The target is an acyltransferase from Alphaproteobacteria.

Target sequence: MGLKYSPLVRLRRALHGLLVVKCVQWYYTRIWGMHIGEDCRISLSAKLDKANPDGIHIGKSCAITFGAAILSHDFVNREHKQTRIGDYCFIGAHAVIMPGVTVGDHSIVATGAIVMRNVPPHSVVMGNPARVMEQNIQTGRWGMRIRETENAPADSAAPQAEKPKLEAVQ

Starting nanobody, numbered sequentially along the chain: QVQLVESGGGLVQPGGSLRLSCAASRSGLDYWFTGWYRQAPGKERESVASHVKGGSPSYADSVKGRFTISRDNAKNTVYLQMNSLKPEDTAVYYCTTIEEETNDLSWGQGTQVTVSS

All structures and binding effects here are model predictions, and experiments might show something different.

The first step made two swaps in the binder, F33Y/S58D. In CDR1, F33 had rested against the target's P120, while S58 in CDR2 had touched Q135 and hydrogen-bonded to N136. The pair was expected to hurt badly, so the starting design remained the template, the best design so far and the base for the next swaps. The variant could not be placed reliably on the target. An added hydroxyl beside a proline or a new charge beside two amides might have been responsible, but this step could not separate them.

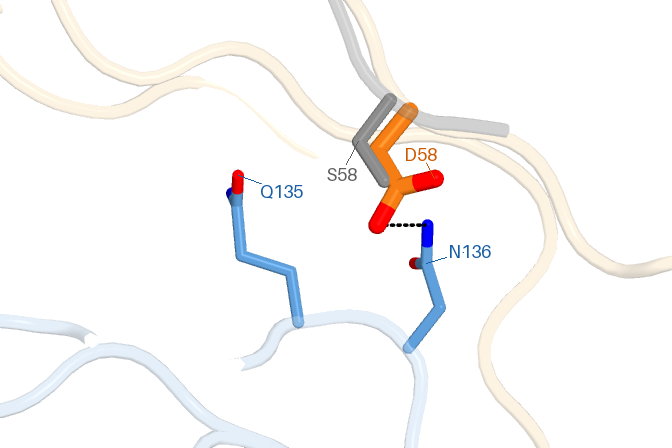
S58D near the target's Q135 and N136, with the old side chain gray, the new one orange and target residues blue. The close-ups each come from a single predicted structure, whose polar contacts are dashed; only those that persist from model to model count as bonds in the text.

Next came W32E/I98M. The binder's W32, in CDR1, had spread across the target's R117, P120 and V132, and I98 in CDR3 had leaned on N118 and P120. These swaps were expected to hurt and were dropped. No dependable binding geometry emerged. Glutamate could in principle pair with R117, but it offers little to cover a proline and a valine, and flexible methionine may have fitted less well than isoleucine.

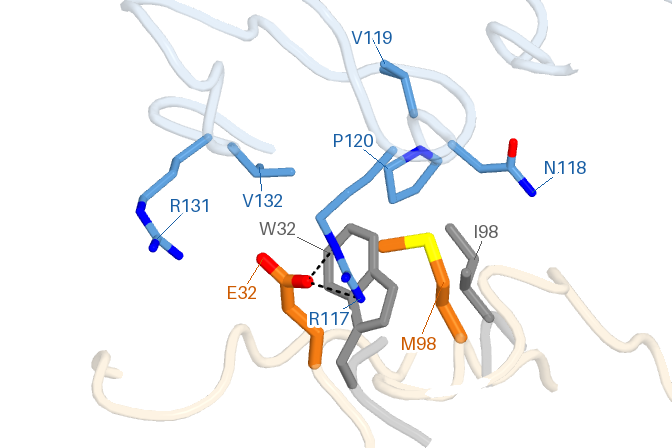
W32E/I98M beside the target's R117, N118, V119, P120, R131 and V132.

S58D was then tried alone, again replacing the serine that met the target's Q135 and N136. It was expected to hurt severely, and the template stood. The binder again lacked a credible placement, so this swap was damaging without F33Y. Serine is small and can donate a hydrogen bond, whereas aspartate only accepts them and is costly to shield from water, which may explain the loss.

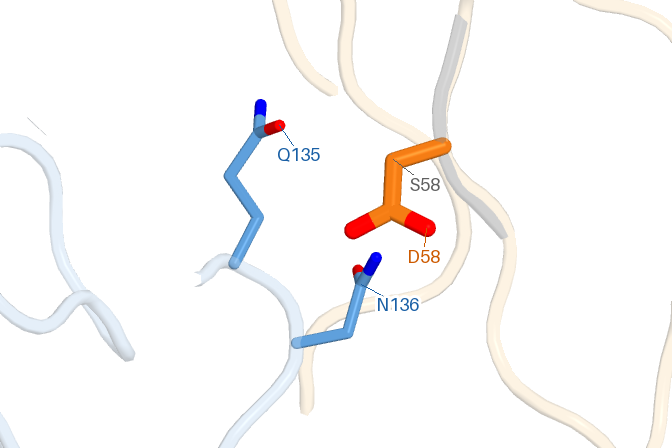
S58D beside the target's Q135 and N136, with the variant overlaid on the earlier design's pose.

V52L/L105F enlarged two hydrophobic side chains. In CDR2, V52 had touched the target's V132, and in CDR3, L105 had touched N118. Together the swaps were expected to help, and the variant became the template. The binder shifted, with L52 reaching Q135 as well as V132, and F105 meeting T102 and P121 as well as N118. Broader nonpolar coverage was the likely benefit, though neither swap could be credited individually.

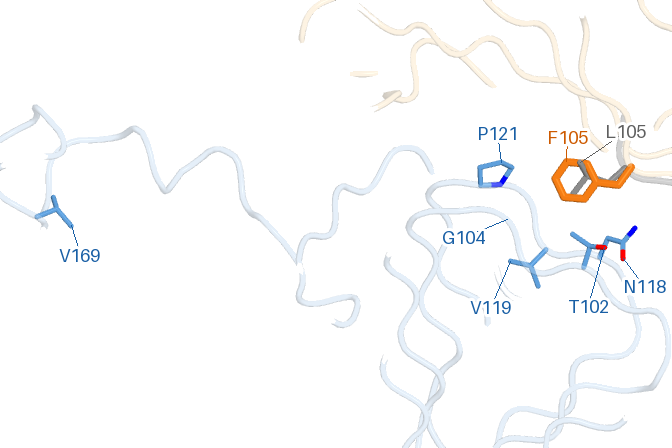
L105F among the target's T102, G104, N118, V119, P121 and V169.

The following step, L52K, put a charge where the binder's leucine had lain against the target's V132 and Q135. The lysine was expected to hurt and was not kept. It hydrogen-bonded to the backbone of V132, and the binder's S58 gained a backbone hydrogen bond to N136, but the leucine's packing was gone. The new polar contacts apparently did not repay the loss of a snug nonpolar fit.

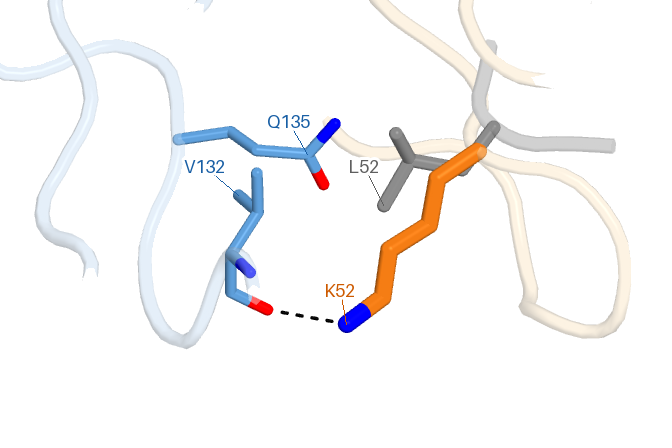
L52K next to the target's V132 and Q135.

I98N placed a small amide in CDR3, where isoleucine had contacted the target's N118 and P120. This swap was also expected to hurt, leaving the template unchanged. N98 kept N118 but no longer reached P120. As the binder moved, its W32 gained N118 and let go of V132, and its F105 picked up V119. The proline ring probably needed a nonpolar partner at position 98.

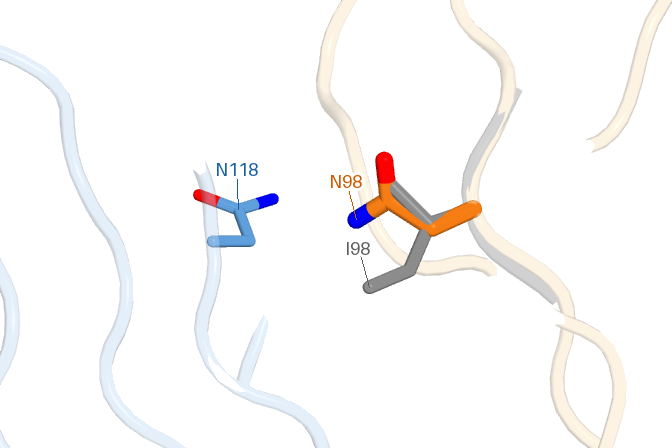
I98N by the target's N118, with the old binder overlaid on the new pose.

F33R/N103G altered two loops. The binder's F33 had sat against the target's P120, while N103 in CDR3 had touched R117 and N118 and hydrogen-bonded with the latter, including through the backbone. The combination was expected to hurt a great deal and was set aside. Its position on the target was left uncertain. Arginine brought a charge to a nonpolar contact, and glycine removed a side chain while probably loosening CDR3, so either could have done the damage.

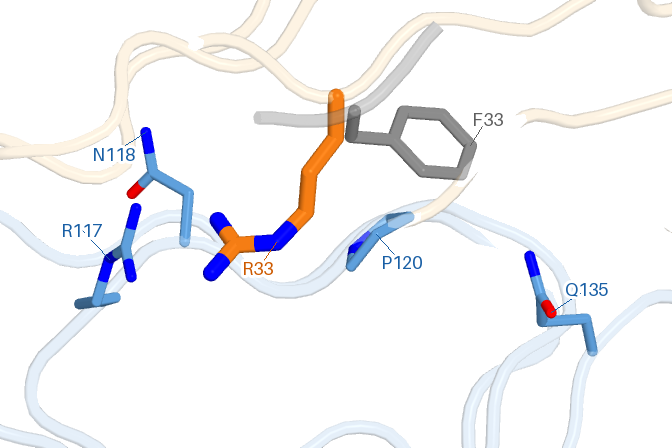
F33R near the target's R117, N118, P120 and Q135, with the variant superimposed on the earlier design's pose.

In S58Q/F105H, the binder gave up the serine that contacted the target's Q135 and N136 and the phenylalanine that covered T102, N118 and P121. The swaps were expected to hurt heavily, and neither was retained. In a shifted pose, Q58 still touched Q135 but had no hydrogen bond to N136, and H105 only grazed N118, P120 and P121. A new hydrogen bond from the binder's E44 to the target's H106 evidently fell short of compensating. Glutamine may have been too long for its site and histidine too polar for its own.

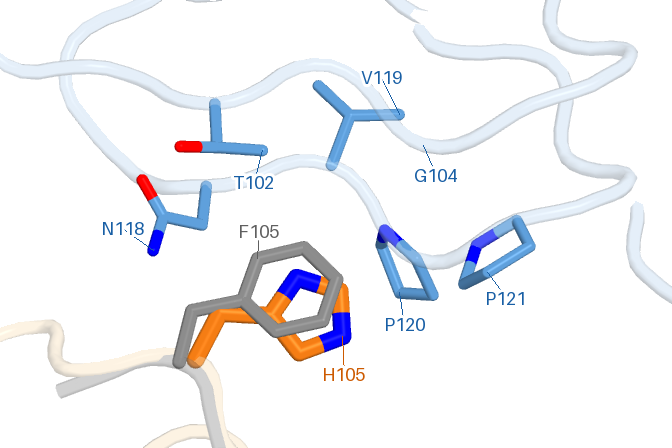
F105H with the target's T102, G104, N118, V119, P120 and P121.

N103D changed the charge at a binder position while keeping nearly the same shape. The asparagine had lain along the target's R117 and N118, hydrogen-bonding with N118. Aspartate was expected to help, and it joined L52 and F105 in the template. The pose adjusted, and D103 preserved those contacts while adding further hydrogen bonding to N118. A carboxylate is a strong acceptor, and the positive charge of nearby R117 may also have favored it, although no salt bridge appeared between them.

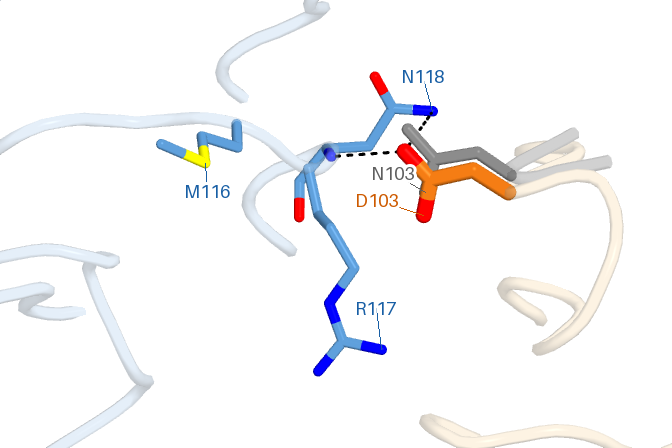
N103D alongside the target's M116, R117 and N118.

F33N, on its own, replaced the binder's aromatic contact with the target's P120. It was expected to hurt sharply, so F33 stayed. The complex had no trustworthy arrangement. Proline rings stack well against aromatic faces, which a small amide cannot provide, and the phenylalanine may also have supported the neighboring binder loops.

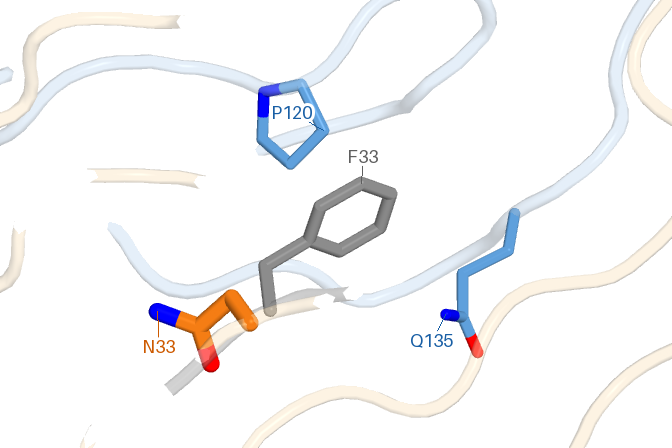
F33N near the target's P120 and Q135, with the variant placed on the earlier design's pose.

S56P changed a CDR2 serine that had no consistent contact with the target. The proline was expected to hurt and was discarded. It made no lasting contact either, but the binder shifted, bringing its E44 into a salt bridge with the target's K60 and close to the like-charged D87. These contacts did not clearly explain the result. Proline may have constrained the shape of the loop.

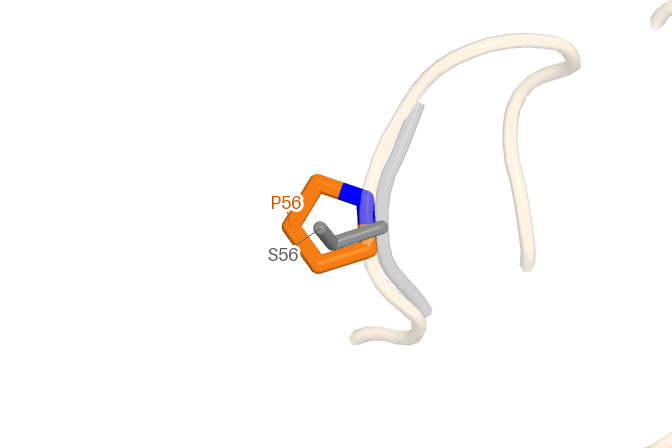
S56P, with no target residue near enough to be drawn.

Another step combined L52H/I98S. The binder's L52 had covered the target's V132 and Q135, and its I98 had covered N118 and P120. This pair was expected to hurt greatly, and the template held. No convincing bound pose was found. Both swaps made a hydrophobic contact more polar, in line with the separate losses from L52K and I98N, though their shares were unknown.

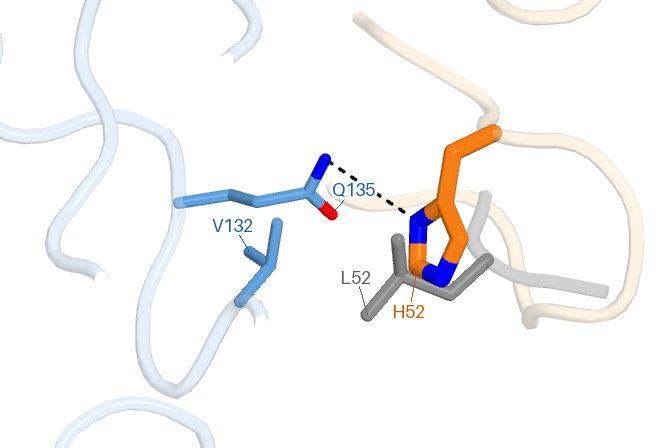
L52H facing the target's V132 and Q135.

W32N/I98A shrank two binder side chains that had shared the target's P120, with the tryptophan also lying against R117 and the isoleucine against N118. The smaller residues were expected to hurt badly and went no further. The binder could not be positioned with any certainty. Together, the swaps probably stripped too much cover from the surface around that proline.

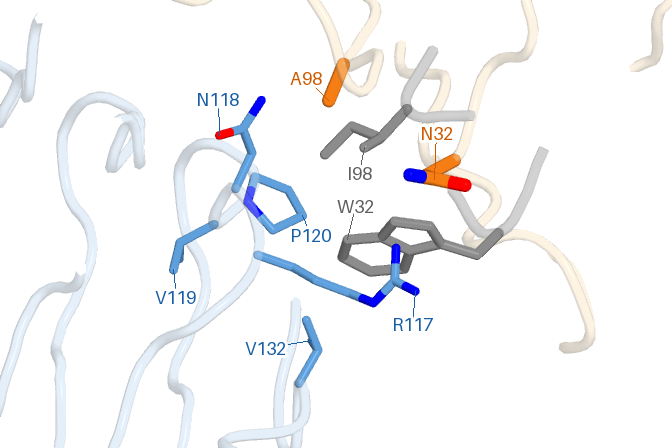
W32N/I98A by the target's R117, N118, V119, P120 and V132.

I98F/F105I exchanged an aliphatic and an aromatic side chain within CDR3. I98 had touched the target's N118 and P120, and F105 had touched T102, N118 and P121. The exchange was expected to help, and both swaps entered the template. F98 added V119 to the contacts at its position, while I105 kept T102 and N118 but gave up P121. The ring may have been more useful at 98, with a smaller hydrophobe sufficient at 105, but neither swap was tested alone.

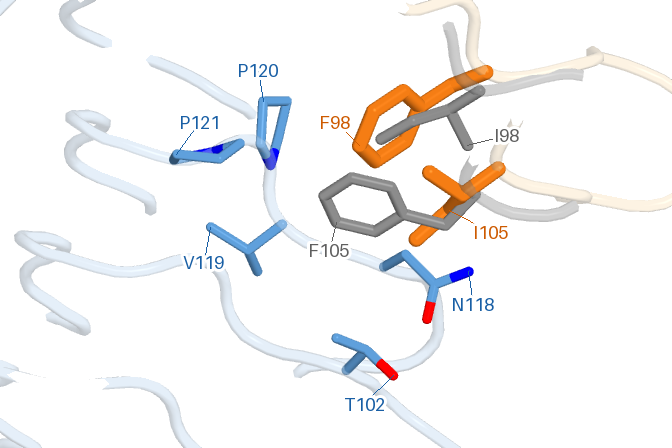
I98F/F105I against the target's T102, N118, V119, P120 and P121.

F33L/L52I kept both binder positions hydrophobic while altering their shapes. F33 had met the target's P120, and L52 had met V132 and Q135. The swaps were expected to hurt severely and were left out. The variant had no reliable placement. Losing the flat ring at 33 or moving the branch point at 52 could each have spoiled the fit, suggesting that hydrophobicity alone was not enough.

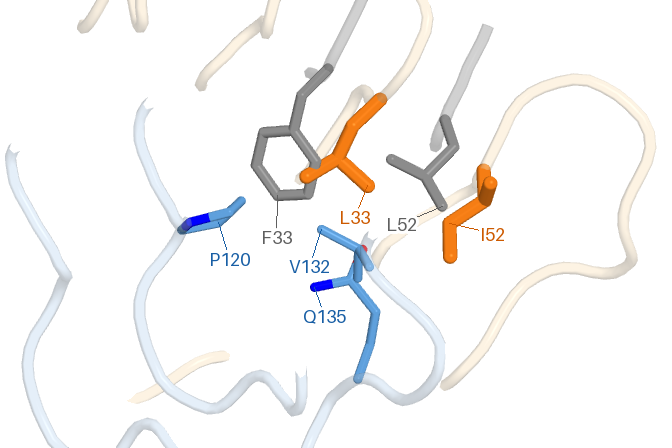
F33L/L52I near the target's P120, V132 and Q135.

The best design overall carried V52L/I98F/N103D/L105I. Relative to the start, these swaps were expected to help greatly, and the interface was predicted with confidence.

Final sequence: QVQLVESGGGLVQPGGSLRLSCAASRSGLDYWFTGWYRQAPGKERESVASHLKGGSPSYADSVKGRFTISRDNAKNTVYLQMNSLKPEDTAVYYCTTFEEETDDISWGQGTQVTVSS

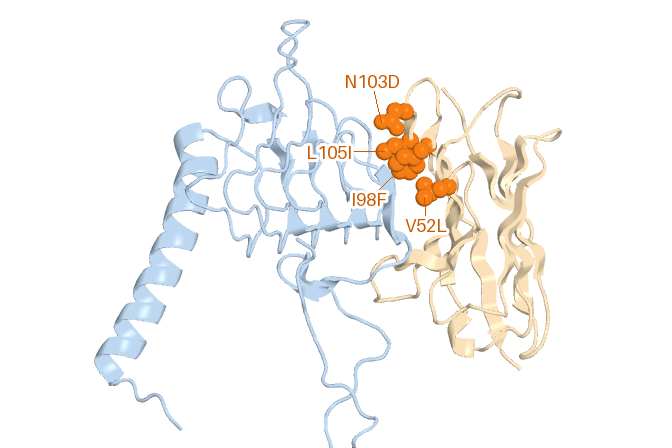
The whole final complex, with the target pale blue, the binder pale orange and side chains that differ from the start as orange spheres.

The predictions favored broad nonpolar cover of the target's loop from R117 to P121. The binder's W32, F33 and F98 converged on P120, and every variant that replaced W32 or F33 fared worse, although only F33N isolated either position. At the target's R117 and N118, acidic partners were favored, with E100 forming a salt bridge to the arginine and D103 hydrogen-bonding to the asparagine. A hydrophobic residue at binder position 105 suited the target's T102 and N118.

Along the target's V132, Q135 and N136, the preferred binder had leucine at 52 and a small hydroxyl side chain at 58. The binder's S47 and S50 added hydrogen bonds there, while framework residues Y37 and W107 contacted P121, though none of these was varied. The predictions argued against polar replacements at binder positions 33, 52 and 98, aspartate at 58 and proline at 56, and against trading close packing for a new hydrogen bond.